User: How does a nanobody grip a site that mixes greasy side chains with charges of both signs? The target is a Sinorhizobium ATPase, possibly a single domain of it.

Target: MKERFTYSTYIRCSPDLLWQALTAREVTRQYWAGTWQECDWSRGSPWRLVAPDGRTADSGEVLEADRPNKLVISWRDELHEELRQEGHSKVSYVLEEIGTSVKLTVIQESEVENSVAIAAMSKGWPHLFASVKSLLETGYPLEETRAWPVDL

Starting nanobody: EVQLVESGGGVVQPGRSLRLSCAASGFSFSLLSMHWVRQAPGKGLEWIGYIRLRGPTNYNPSLKSLVTISRDDSTNTLYLQMNSLRAEDTAIYYCAKSWLPPPDKNPIGSIDYWGKGTLVTVSS

Backbone model:
Amino acid sequence: MKERFTYSTYIRCSPDLLWQALTAREVTRQYWAGTWQECDWSRGSPWRLVAPDGRTADSGEVLEADRPNKLVISWRDELHEELRQEGHSKVSYVLEEIGTSVKLTVIQESEVENSVAIAAMSKGWPHLFASVKSLLETGYPLEETRAWPVDL
Amino acid sequence: EVQLVESGGGVVQPGRSLRLSCAASGFSFSLLSMHWVRQAPGKGLEWIGYIRLRGPTNYNPSLKSLVTISRDDSTNTLYLQMNSLRAEDTAIYYCAKSWLPPPDKNPIGSIDYWGKGTLVTVSS
């Protein structure tokens, strides 16, 4: 592993509710640029993040699914050729119940030195997690994470 | 498979109260906005209100004093309490879901699944 990004936040929810927010097909439509997920969430299952127009935005495979504690998937950008050429990275979600909150940690790792994909997601993960936190705590995601980019 | 099954409809006298239920399955009920919508005989759809995750509600202003929407996430059940029923409240009442918090204008446009409805008849 040559590159690693780690980010944590705390969300006032149950671990299982957060698991559902991260994995349910239609819930990413609320906070992740209008996308939805296609996945059975069994070890070895293909995973896809699907753009509003039906294209595959990202793809991978479930490497571990220990509900509601830990989810590990492989991850490749499918829409930006430079990022696609980097191949799959590993994305881990770790959920730790702490009192009435869950500490949510994302870890993204790649064998690509100076990964452009990880650099991009170092800005993306905090914003997405802030939106998930807002959604679960108030019923509303952050406005800035709701819409698919114009012209993408 | 998504299912929304309304119950509690029937014939009720004017001035009485009625509580409708909607049993939900096949989706992450606790993470979505849920709606009640009605359609009186020969009329268009009338949005009643919605309830978000965590419980905040928003209502059609013309019905706000007459209705209360609640949800029980432990049983995946949506409720509509209606009070002081009038003949004009006769309608098919639909449970519905949306994947977003509904827009202030045209909340019905955000609905992506509808139940089959339950008939309420307010009649002496």

Reply: The site's helices and loops present leucines and a tyrosine alongside glutamines, glutamates and arginines, so a binder must cover nonpolar surface while leaving polar groups a partner or access to water. Every structure and binding outcome here is computed, not measured. Numbering runs sequentially along each chain, without an antibody scheme.

User: Does the L32H mutant lose predicted affinity for the target?

Reply: Yes, predicted affinity is lost. Binder Leu32, in CDR1, only grazes target Glu26 and Gln30. The histidine mutant cannot be placed reliably, so contacts do not explain the loss.

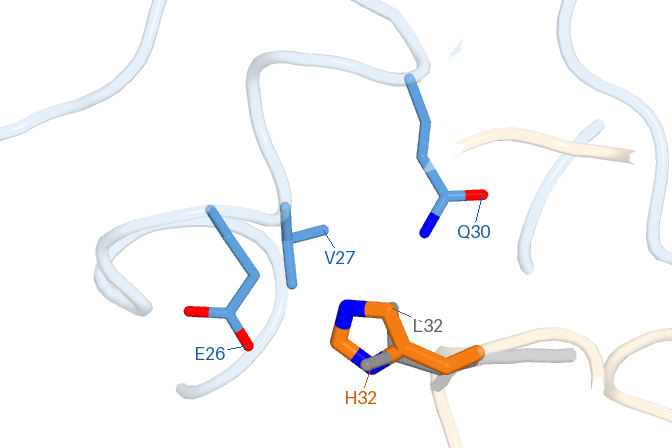
L32H with target Glu26, Val27 and Gln30, showing the old side chain in gray, the new in orange and target residues in blue. Each close-up shows one of several predicted models, with close polar atoms joined by dashes; some don't hold up in repeat predictions, and the text doesn't count them.

User: Does modelled binding survive R52Y intact?

Reply: No, it weakens sharply in the model. Binder Arg52, in CDR2, rests against target Tyr140, whereas the mutant has no trustworthy bound arrangement. An aromatic ring apparently cannot replace the flexible, charged arginine.

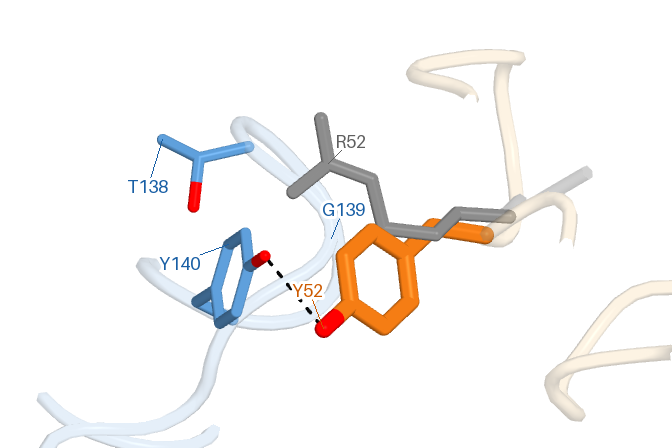
R52Y with target Thr138, Gly139 and Tyr140.

User: Would R52S hurt the binder's predicted grip?

Reply: Yes, it is expected to weaken binding. Serine is probably too short to reach target Tyr140 as arginine does, though the mutant's placement is uncertain. The parent sequence keeps Arg52.

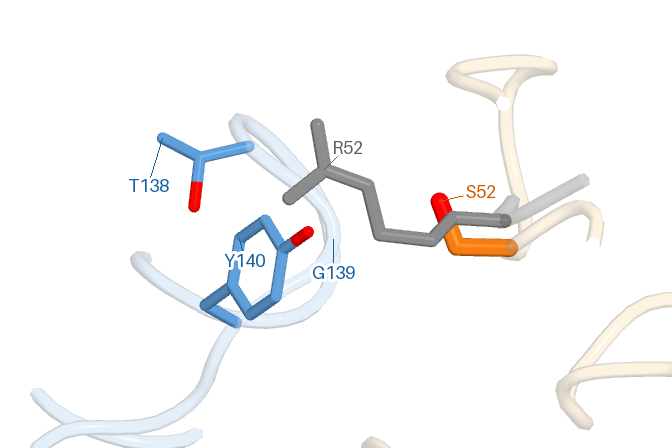
R52S with target Thr138, Gly139 and Tyr140.

User: Is S28T a gain-of-affinity mutation in the predictions?

Reply: No, predicted affinity is about unchanged. Binder Ser28, in CDR1, brushes target Gln20 and Ala24. Threonine packs against and hydrogen-bonds to that glutamine, and binder Leu100 gains contact with target Arg29. The extra contacts bring no clear benefit, so serine stays.

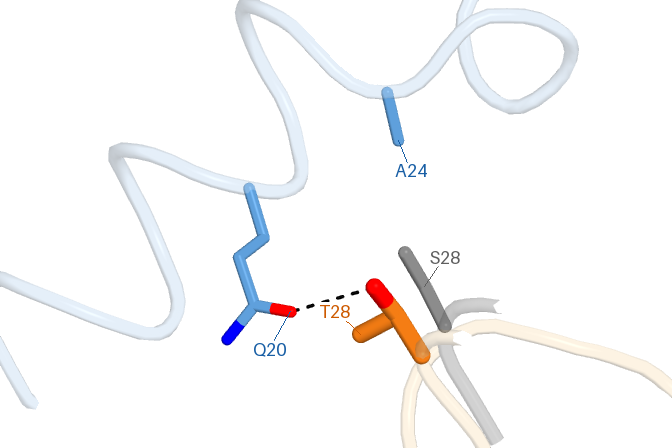
S28T with target Gln20 and Ala24.

User: Does the L32K mutant lose computed affinity?

Reply: Yes, computed affinity falls steeply. Leucine's light contact with target Glu26 and Gln30 gives way to an unreliable complex, even though lysine might seem to suit a glutamate. Since histidine also fares poorly, the position may prefer a nonpolar side chain.

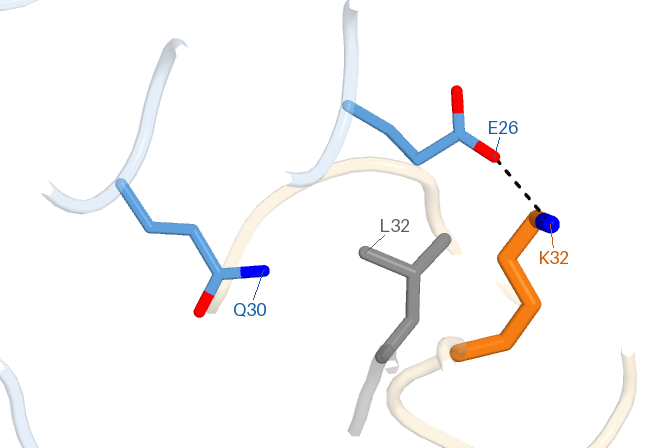
L32K with target Glu26 and Gln30.

User: Does predicted binding survive R54N intact?

Reply: No, it is predicted to weaken. Binder Arg54, in CDR2, hydrogen-bonds to the backbone of target Leu136 and lies against Glu137. Asparagine may lack the reach, although its position is unresolved. The parent sequence is still the starting one.

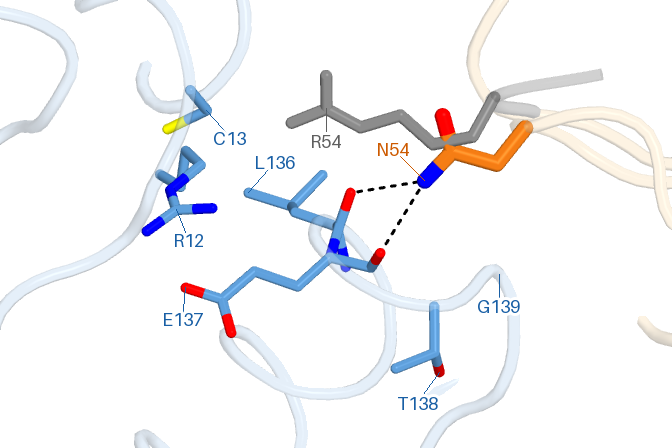
R54N with target Leu136, Glu137, Thr138 and Gly139.

User: Would P101V hurt the modelled grip?

Reply: No, it should improve it greatly, according to the model. Binder Pro101, in CDR3, skims target Gln30 and Pro141, while valine nestles against target Tyr140, Pro141 and Arg146. Binder Arg52 also gains a hydrogen bond to target Gln30, though binder Leu53 loses contact with target Leu136. The branched, nonpolar valine probably fills this patch better. P101V joins the parent sequence.

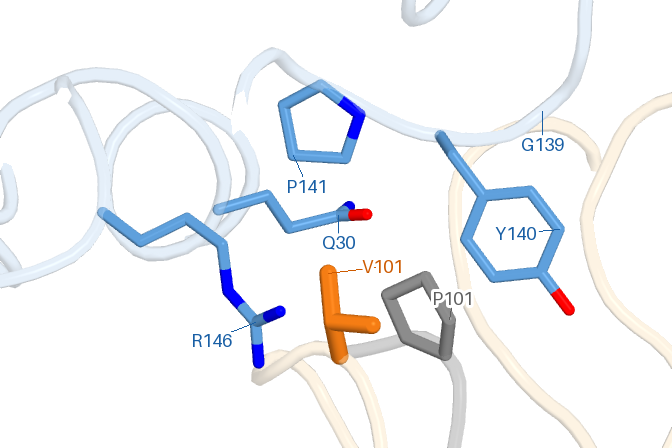
P101V with target Gln30, Tyr140, Pro141 and Arg146.

User: Is R54F predicted to be a gain-of-affinity mutation?

Reply: No, it greatly reduces predicted affinity. Phenylalanine still meets target Leu136 and Gly139, but loses arginine's contact with Thr138 and its hydrogen bond to the Leu136 backbone. Binder Pro56 also parts from target Tyr140, and binder Val101 from target Pro141. Together with R54N, this suggests a need for both length and hydrogen-bond donors, and arginine stays.

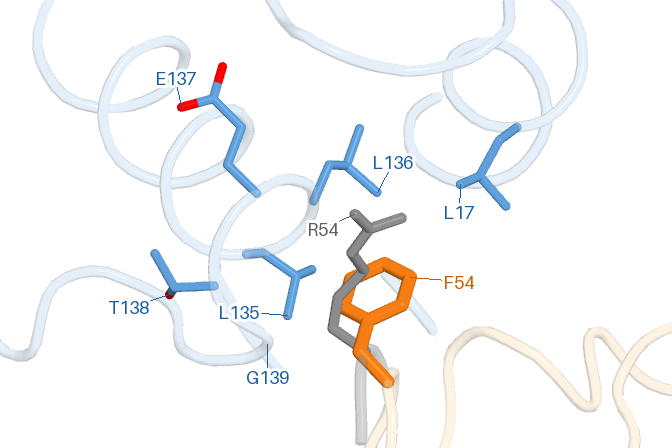
R54F with target Leu136, Glu137, Thr138 and Gly139.

User: Does the L53I mutant lose affinity in the model?

Reply: Yes, modelled affinity drops a long way. Binder Leu53, in CDR2, sits against target Leu135 and Gly139. Isoleucine keeps both and adds target Leu136, so the contacts do not explain the drop. Branching close to the backbone may strain the loop. The mutation is left out.

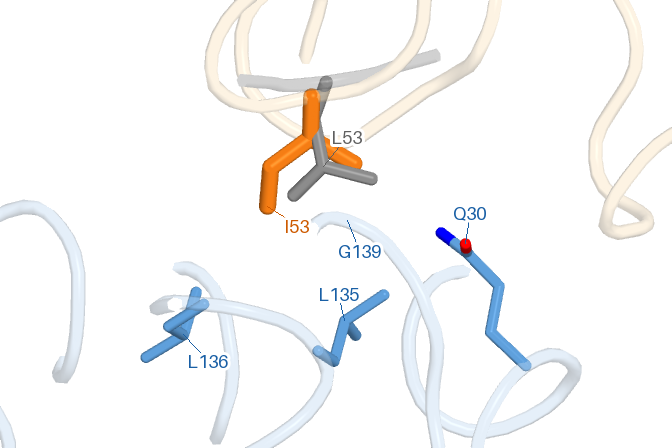
L53I with target Leu135, Leu136 and Gly139.

User: Does computed binding survive W99D intact?

Reply: Yes, and computed binding improves. Binder Trp99, in CDR3, leans on target Arg29. Aspartate keeps that contact, adds a salt bridge to it and touches target Glu26. Binder Asp112 also pairs with target Arg29, while target Glu26 trades a salt bridge with binder Lys97 for a backbone hydrogen bond with binder Ser28. Negative charge around the arginine plausibly drives the gain. W99D is carried forward.

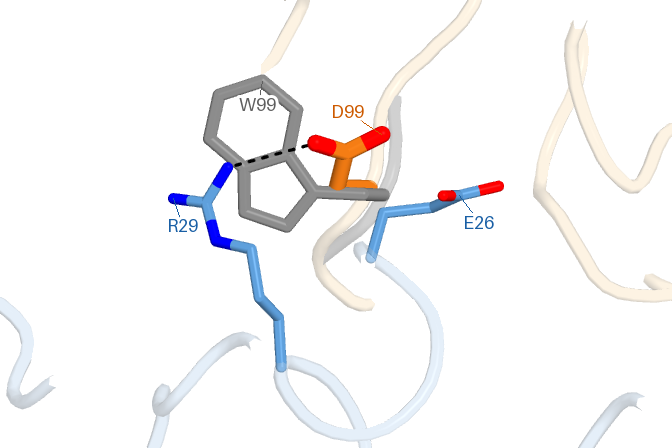
W99D with target Glu26 and Arg29.

User: Would S28K hurt the expected grip?

Reply: Yes, it is predicted to weaken binding. Lysine keeps serine's backbone hydrogen bond to target Glu26 and adds packing there and at target Ala24. However, it approaches target Arg67, and binder Asp112 loses its salt bridge to target Arg29. Repulsion between like charges may outweigh the packing, and the parent sequence retains serine.

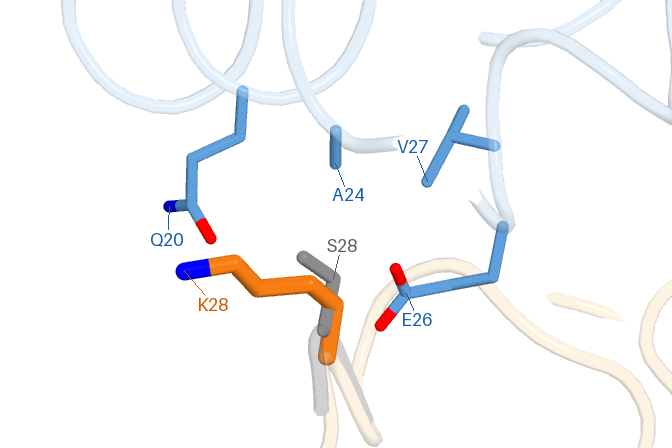
S28K with target Gln20, Ala24, Glu26 and Val27.

User: Is Y50P a gain-of-affinity mutation in the model?

Reply: No, modelled affinity is essentially unchanged. Binder Tyr50, in CDR2, just reaches target Tyr140, and proline makes no consistent contact. Binder Leu53 shifts from target Leu135 and Gly139 to Leu17 and Leu136, binder Arg54 leaves target Gly139, and binder Ser28 hydrogen-bonds to target Gln20. These changes may cancel out. Tyrosine stays.

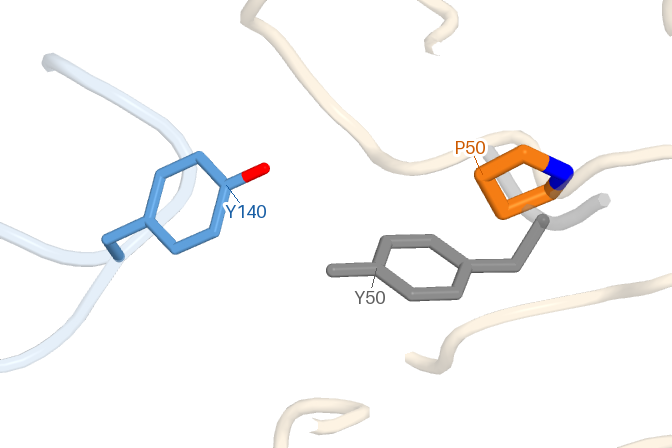
Y50P with target Tyr140.

User: Does the L53P mutant lose predicted affinity?

Reply: No, it gains predicted affinity. Leucine presses against target Leu135 and Gly139, whereas proline only brushes those and Thr138, so direct contacts do not account for the gain. Proline may hold CDR2 in a favorable shape between binder Arg52 and Arg54, which would fit isoleucine disturbing that shape. L53P enters the parent sequence.

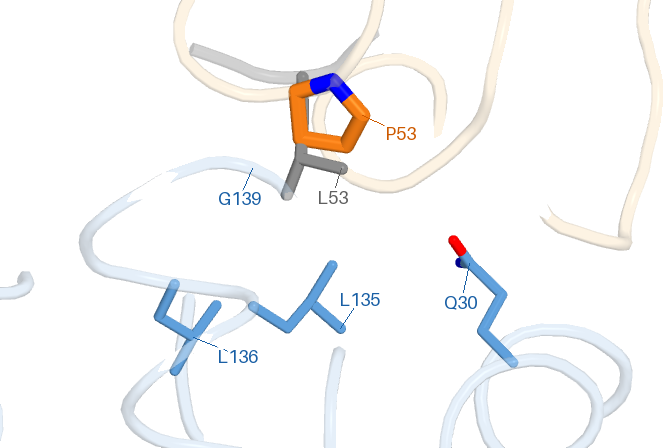
L53P with target Gln30, Leu135, Leu136 and Gly139.

User: Does modelled binding survive Y50P intact in this parent sequence?

Reply: No, modelled binding weakens severely. The faint contact with target Tyr140 again disappears, but now binder Arg52 loses its hydrogen bonds to target Gln30 and the Gly139 backbone, and binder Arg54 loses packing against target Leu136. New contacts from binder Ser28, Leu32 and Arg52 evidently do not compensate. The same mutation is neutral alongside binder Leu53, so two nearby prolines may overconstrain the loop. Tyrosine is retained.

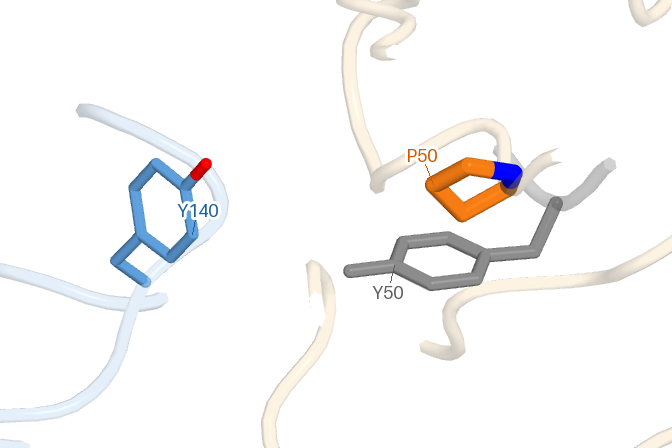
Y50P with target Tyr140.

User: Would L100Y hurt the computed grip?

Reply: Yes, it is expected to weaken binding greatly. Both side chains at this CDR3 position lie against target Arg29. With tyrosine, binder Pro53 gains packing against target Leu135, but binder Arg52 loses its hydrogen bonds to target Gln30 and Gly139, and binder Val101 leaves target Tyr140. The larger ring may displace its neighbors. Leucine stays.

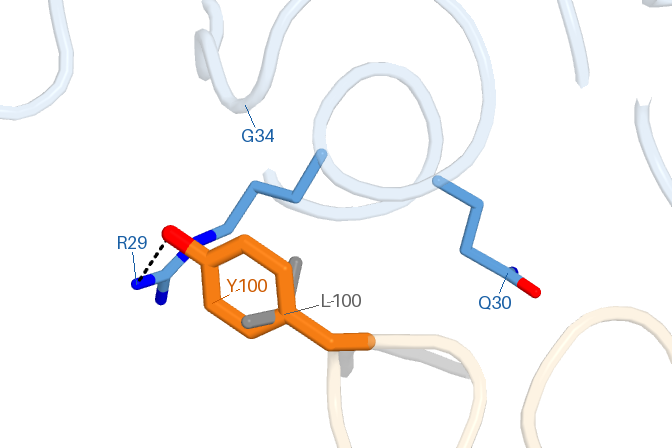
L100Y with target Arg29, Gln30 and Gly34.

User: Which design ranks best overall?

Reply: The one combining P101V, W99D and L53P. It is predicted to bind far better than the start, and its interface is modelled with confidence.

Final nanobody: EVQLVESGGGVVQPGRSLRLSCAASGFSFSLLSMHWVRQAPGKGLEWIGYIRPRGPTNYNPSLKSLVTISRDDSTNTLYLQMNSLRAEDTAIYYCAKSDLVPPDKNPIGSIDYWGKGTLVTVSS

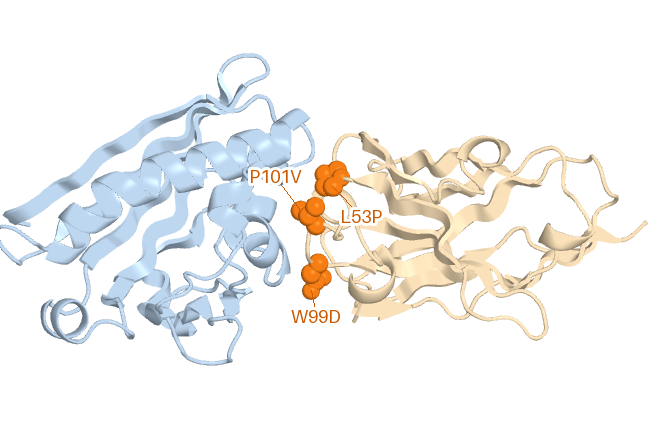
The final complex, with the target pale blue, the binder pale orange and the side chains changed by L53P, W99D and P101V as orange spheres.

User: What does this target want from a binder?

Reply: In CDR3, the predictions favor acidic residues at 99 and 112 facing target Arg29, leucine at 100, and a compact nonpolar valine at 101 against target Tyr140, Pro141 and Arg146.

In CDR2, they favor long hydrogen-bond donors flanking Pro53: binder Arg52 reaches target Gln30 and the Gly139 backbone, and binder Arg54 reaches the target's Leu136 backbone. Binder Arg52 and Pro56 also cover target Tyr140.

In CDR1, they favor a small polar residue at 28 and leucine at 32. Binder Leu31 rests on target Leu17, Gln20, Ala21 and Val27, though no mutant tests it.

They disfavor lysine at binder position 28, histidine or lysine at 32, short or aromatic replacements at 52 and 54, isoleucine at 53, tyrosine at 100, and prolines at both 50 and 53.